User: The target is the MyTH4 domain of rat Pleckstrin homology domain-containing family H member 3.

Target sequence: HTSSALYAPLLPLPYEVSAPGPGYAPLREEAVRLFLALQALEGARRPGPLMQGVLQTCRDLPALQDELFLQLAKQTSGPAGPPGLPATQDPAALRYWQLLTCMSCTFRPGGAVRGHLLGHLERTEQALPDSELAEYARFIRKALGRTRGRELVPSLAEISALS

Starting minibinder: GLTLTELRDAVIDHPDDYTTAELQRLLAEVTETKDALDRSGAPKADQAKASFALVILYFALDMAAYRARRQ

Predicted complex (target, then binder):
């Protein structure tokens, strides 16, 4: 969980001297916009459309997928509060888990990022057996085990099913 | 009868084994199950299992529609 007002990418981004596609700014600027959208998710009145927008940006700009996976692994790591209080009782933390779920159903992370994610998920299952978060971790692991990603980002109905 | 997790995993593993009509019936059944779990205040882990089954059924329906348009 990162609360910093300043953003630095966790991974090197490919060099881009011009916008990577219609309606997008250069890749580093779009990475900043995604980071700000993640911060906005904590207090969003309508998290579904915000999540879908993030997912669509990652579809249109594949270079940002691994960065977002790592940012979400970071935001879903560690306890949400005092010892003994499950992270599933923190609505902001659950929103990050939900977005990580959607990312994992839609995209395939690069090999090193995938390994990091699987380790994170395994630690969650072991630390919190029989919990809601353990169920998220099991589902995400199953989704990451698929051989191909998806053509379409999750619909609003699909995202809403997580609520 | 399959559990919700078994259903979810079966659809993930074998999406082409289901017709649109079967997926629509399963979606309706799991939706009703999720609503019942929510009303009863079932453990959050059980509610999550239903949510994940719904996510995969919605995805399978979207992919079935996508394949139909490409034929």
């Amino acid at each position: 969980h990162t609360s910093s007002a300043l953003y630095a990418p966790l991974l090197p981004l490919p060099y881009e001297v011009s916008a990577p596609g219609p309606g997008y700014a250069p890749l580093r600027e779009e990475a900043v916009r995604l980071f700000l959208a993640l911060q906005a998710l904590e207090g969003a009145r309508r998290p579904g459309p915000l999540m879908q927008g993030v997912l669509q940006t990652c579809r249109d700009l594949p270079a940002l997928q691994d960065e977002l996976f790592l940012q979400l692994a970071k935001q879903t790591s560690g306890p949400a509060g005092p010892p003994g209080l499950p992270a599933t009782q923190d609505p902001a933390a659950l929103r990050y888990w939900q977005l990580l779920t959607c990312m994992s159903c839609t995209f395939r992370p690069g090999g090193a990022v995938r390994g990091h994610l699987l380790g994170h998920l395994e630690r969650t299952e072991q630390a919190l057996p029989d919990s809601e978060l353990a169920e998220y971790a099991r589902f995400i692991r199953k989704a990451l085990g698929r051989t191909r990603g998806r053509e379409l980002v999750p619909s609003l109905a699909e995202i809403s099913a997580l609520s | 009868g399959l559990t919700l997790t078994e259903l979810r995993d079966a659809v993930i593993d074998h999406p082409d084994d289901y017709t649109t009509a079967e997926l629509q019936r399963l979606l309706a059944e799991v939706t009703e199950t999720k609503d019942a779990l929510d009303r009863s205040g079932a453990p959050k882990a059980d509610q999550a299992k239903a949510s994940f089954a719904l996510v995969i059924l919605y995805f399978a329906l979207d992919m079935a529609a996508y394949r139909a348009r490409r034929q």

None of these binders has been made or assayed, so all structures and outcomes are predictions. What does D13Q do?

Model: Binder Asp13 forms a salt bridge with target Lys142. The mutant is inferior by the score, so the start remains the working design. Gln13 has no lasting contact, and although binder Asp9 takes over the bridge, the charge at 13 probably matters.

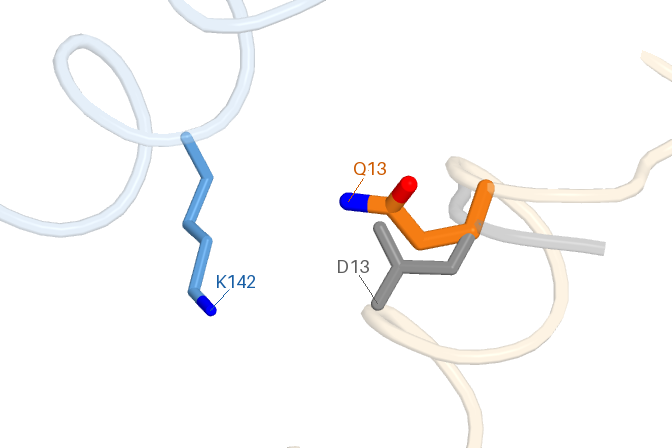
D13Q near target Lys142, with the old side chain gray, the new one orange and target residues blue. These views use one predicted model apiece and draw its polar contacts as dashes; the description keeps to bonds found in a majority of the models.

User: What about F59L?

Model: Binder Phe59 rests against target Arg150. The calculation strongly disfavors the swap, and it is dropped. The mutant cannot be placed reliably on the target, so any explanation is tentative: an aromatic ring can interact with arginine's charged group in a way leucine cannot.

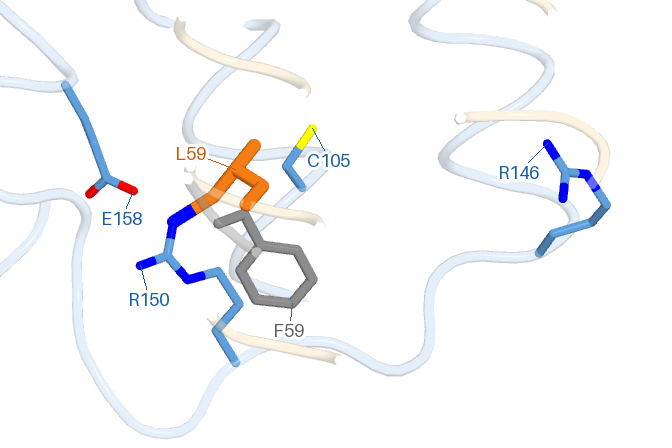
F59L with target Arg146, Arg150 and Glu158.

User: And I12F?

Model: Binder Ile12, on the first helix, touches target Phe139, Lys142 and Arg146. This mutant is superior by the score and becomes the working design. Phe12 keeps those neighbors and reaches target Ala143, suggesting that a longer nonpolar side chain covers the patch better. Binder Asp13 also gains a salt bridge to target Arg146.

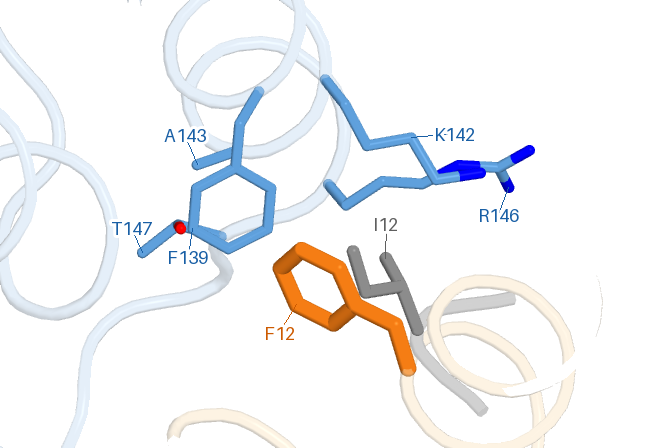
I12F with target Phe139, Lys142, Ala143 and Arg146.

User: How does Y66A fare?

Model: Binder Tyr66, late in the third helix, lies against target Glu151 and hydrogen-bonds to it. The swap is disfavored by the calculation, so tyrosine stays. Ala66 makes no steady contact, presumably because it has neither the reach nor the hydroxyl.

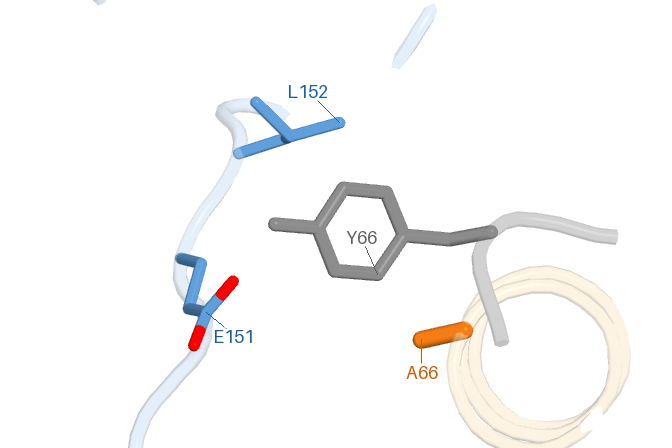
Y66A with target Glu151 and Leu152.

User: What happens with A45H?

Model: Binder Ala45 only grazes target Asp130, Ser131, Glu132 and Glu135. The mutant is level with the working design by the score and is not kept. His45 hydrogen-bonds to the backbone of target Asp130, which may merely replace a bond to water.

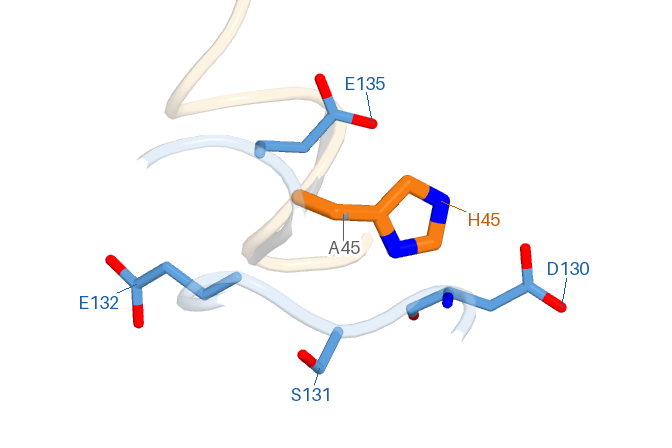
A45H with target Asp130, Ser131, Glu132 and Glu135.

User: And F52L together with F59E?

Model: Binder Phe52 contacts target Glu135, Tyr136, Phe139 and Leu162, while binder Phe59 leans on target Arg150. The calculation favors the pair, and both swaps enter the working design. Leu52 retains the old contacts except Leu162. Glu59 forms salt bridges with target Arg146 and Arg150, though it also sits near the like-charged Glu158. Charge pairing could help, as could the fit of leucine, but neither swap can be credited alone.

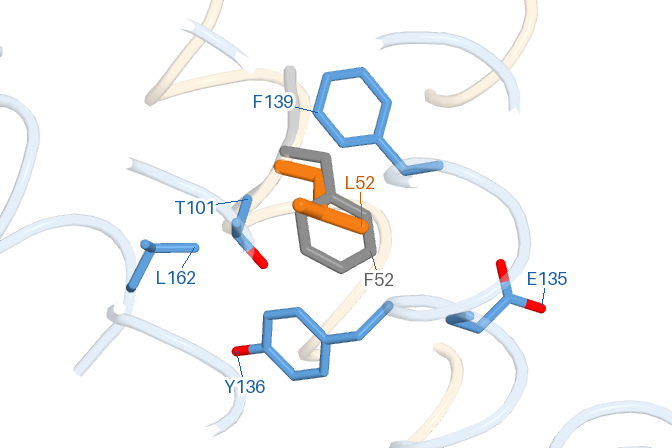
F52L with target Glu135, Tyr136, Phe139 and Leu162.

User: What about F12M with E59S?

Model: Binder Phe12 covers target Phe139, Lys142, Ala143 and Arg146, and binder Glu59 pairs with target Arg146 and Arg150. By the score this mutant is inferior, so it is set aside. Met12 keeps the same neighbors, while Ser59 touches Arg150 without the salt bridges. Binder Asp13 also loses its bridge to target Lys142. Weaker charge pairing overall may contribute, but the swaps' effects cannot be separated here.

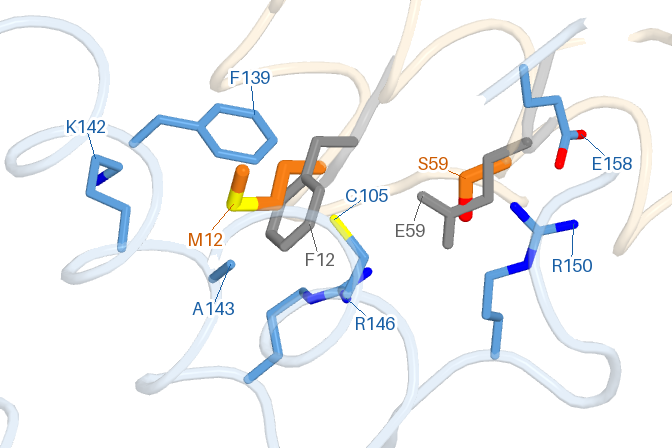
F12M and E59S with target Phe139, Lys142, Arg146 and Arg150.

User: How about K34Y with A48N?

Model: Binder Lys34, on the second helix, brushes target Ala161 and Ser163, and binder Ala48 sits against target Glu132 and Glu135. The mutant is far inferior by the score and is discarded. Tyr34 hydrogen-bonds to the target backbone at Ser163. Asn48 does so at Glu132 and also reaches target Tyr136, while binder Leu54 loses target Ala161. These contacts do not explain so large a drop.

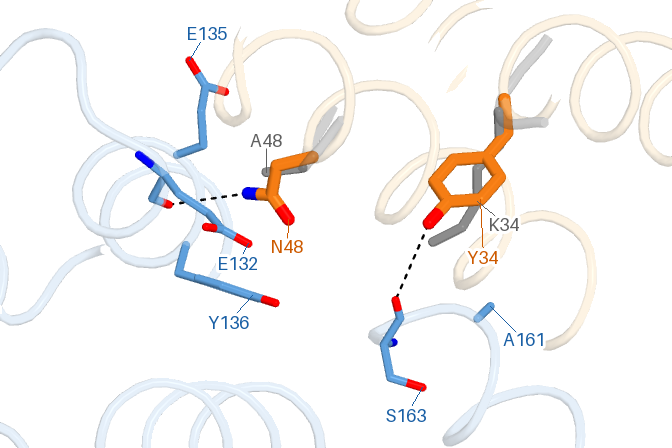
K34Y and A48N with target Glu132, Glu135, Tyr136, Ala161 and Ser163.

User: What does I56V do?

Model: Binder Ile56, midway along the third helix, touches target Phe139. The swap is favored by the calculation and joins the working design. Val56 touches the same ring. The smaller side chain may fit more comfortably, but the contacts show no clear reason.

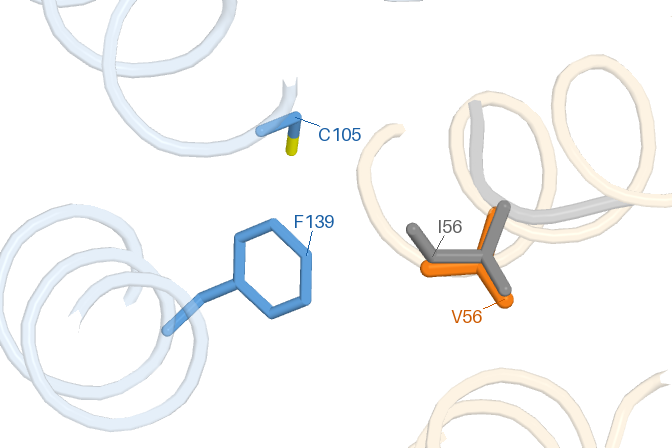
I56V with target Cys105 and Phe139.

User: And K49R?

Model: Binder Lys49 lies along target Glu135. The calculation has no real preference, so lysine stays. Arg49 adds a salt bridge to Glu135, perhaps offset by binder Tyr66 losing its hydrogen bond to target Glu151.

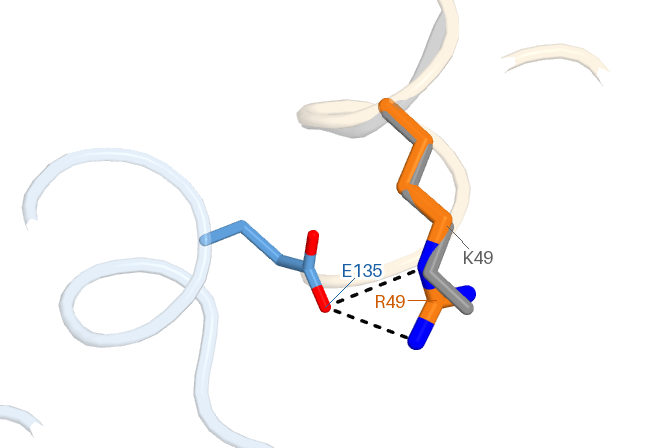
K49R with target Glu135.

User: What comes of A10E with A45V?

Model: Binder Ala10 has no regular target contact, and binder Ala45 skims the target around Ser131 and Glu135. The score is essentially unchanged, and neither swap is retained. Glu10 still has no steady partner, while Val45 settles against Ser131 and Glu135. Binder Ala48 loses Glu135, so the packing may simply shift.

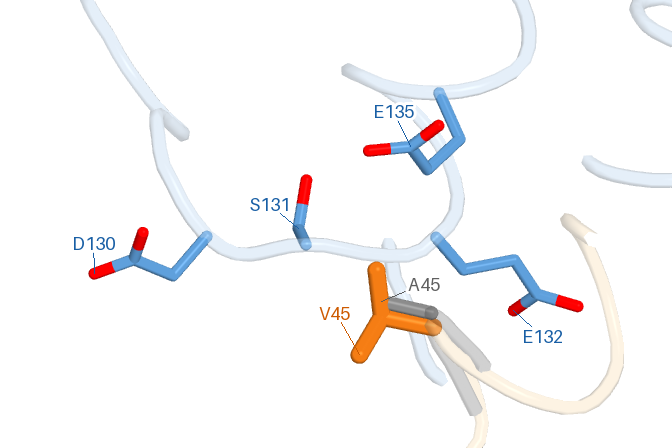
A45V with target Asp130, Ser131, Glu132 and Glu135.

User: And F12M with V55F?

Model: Binder Phe12 lies on target Phe139, Lys142, Ala143 and Arg146, and binder Val55 meets target Glu158 and Leu162. The mutant roughly ties with the working design, which stands. Met12 holds the same patch, and Phe55 additionally reaches target Cys102, Cys105, Phe139 and Pro154. There appears to be room for a ring, with no net benefit in this pairing.

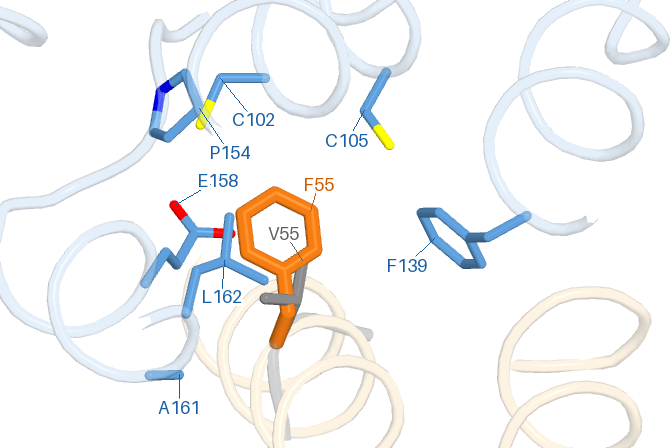
V55F with target Cys102, Cys105, Phe139, Pro154, Glu158 and Leu162.

User: How does A48V do?

Model: Binder Ala48 contacts target Glu132 and Glu135. The swap is neither favored nor disfavored, and alanine remains. Val48 extends to target Tyr136 while binder Leu52 loses Glu135, possibly an even trade.

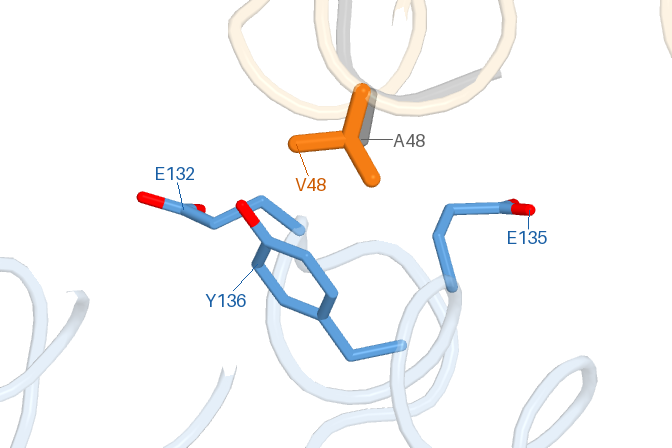
A48V with target Glu132, Glu135 and Tyr136.

User: What about F12M with K44P?

Model: Binder Phe12 occupies its patch around target Ala143, and binder Lys44 touches target Glu132. By the score the pair makes little difference, so it is not adopted. Met12 and Pro44 both preserve the old contacts. Proline is probably tolerated because it sits near the start of the third helix, where its missing backbone hydrogen matters little.

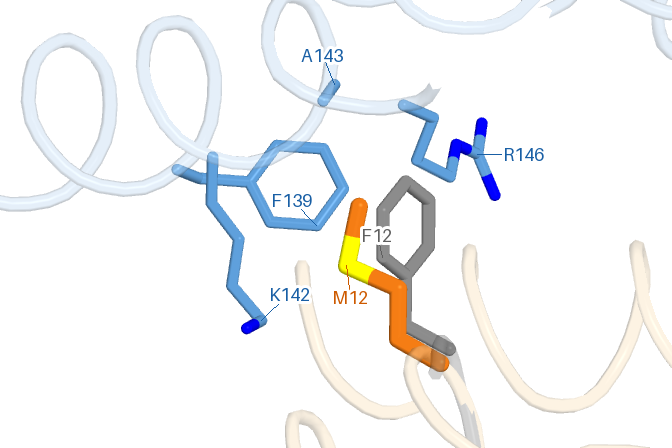
F12M with target Phe139, Lys142, Ala143 and Arg146.

User: And E59S alone?

Model: Binder Glu59 bridges to target Arg146 and Arg150, close to target Glu158. The calculation rates the mutant about equal, and glutamate stays. Ser59 hydrogen-bonds to Arg150, so the salt bridges seem dispensable. Relief from repulsion by Glu158 may balance their loss.

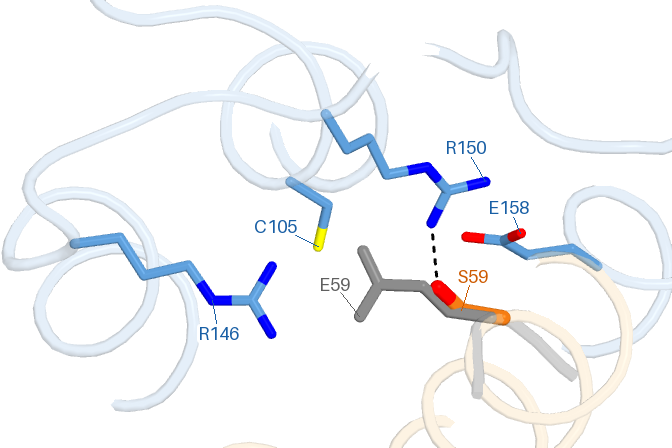
E59S with target Arg146, Arg150 and Glu158.

User: And F12M alone?

Model: Binder Phe12 touches target Phe139, Lys142, Ala143 and Arg146. The score hardly moves, so phenylalanine is retained. Met12 reaches all the same residues, which likely makes it an adequate substitute. F12M and E59S are thus each neutral here, although disfavored together before I56V came in.

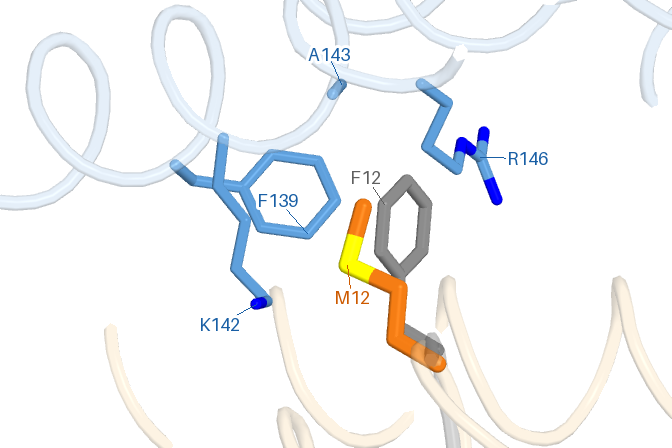
F12M beside target Phe139, Lys142, Ala143 and Arg146.

User: What does M63E do?

Model: Binder Met63 makes only glancing contact with target Arg150. The mutant is comparable by the score and is not carried forward. Glu63 forms a salt bridge with Arg150 as binder Glu59 loses its own, suggesting that they compete for the same partner.

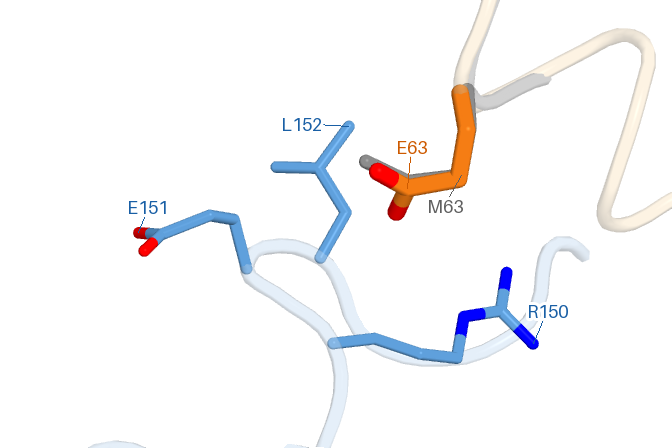
M63E with target Arg150, Glu151 and Leu152.

User: Which design is best overall?

Model: The working design carrying I12F, F52L, I56V and F59E. It is far superior to the start by the score, and its interface is predicted with confidence.

Final sequence: GLTLTELRDAVFDHPDDYTTAELQRLLAEVTETKDALDRSGAPKADQAKASLALVVLYEALDMAAYRARRQ

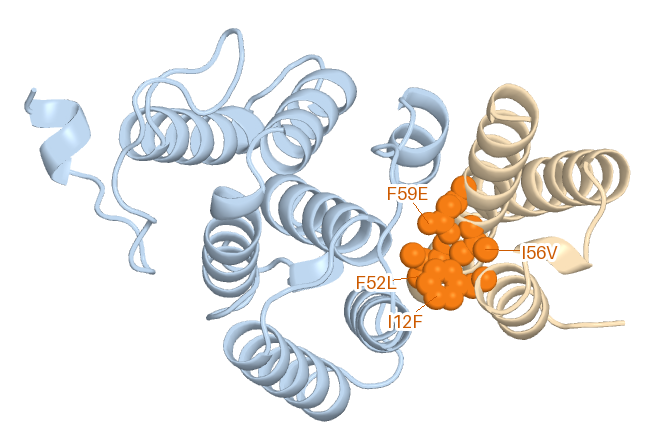
The final complex, with the target pale blue, the binder pale orange and side chains that differ from the start as orange spheres.

User: What does this target want from a binder?

Model: The predictions favor a nonpolar center, with binder positions 12, 52 and 56 gathered around target Phe139. Phenylalanine or methionine suits 12, valine is preferred to isoleucine at 56, and leucine at 52 is favored in combination with F59E. Binder Leu54, Val55 and Tyr58 extend the modelled interface over target Ala157, Glu158, Ala161 and Leu162.

Around that center, the predictions favor an acidic residue at binder position 13 for target Lys142, glutamate or serine at 59 for target Arg150, and tyrosine at 66 for target Glu151. They argue against glutamine at 13, alanine at 66 and especially the K34Y and A48N pair or leucine at 59, at least alongside Phe52. Extra contacts from binder positions 45, 48, 49 and 63 bring no predicted gain in binding.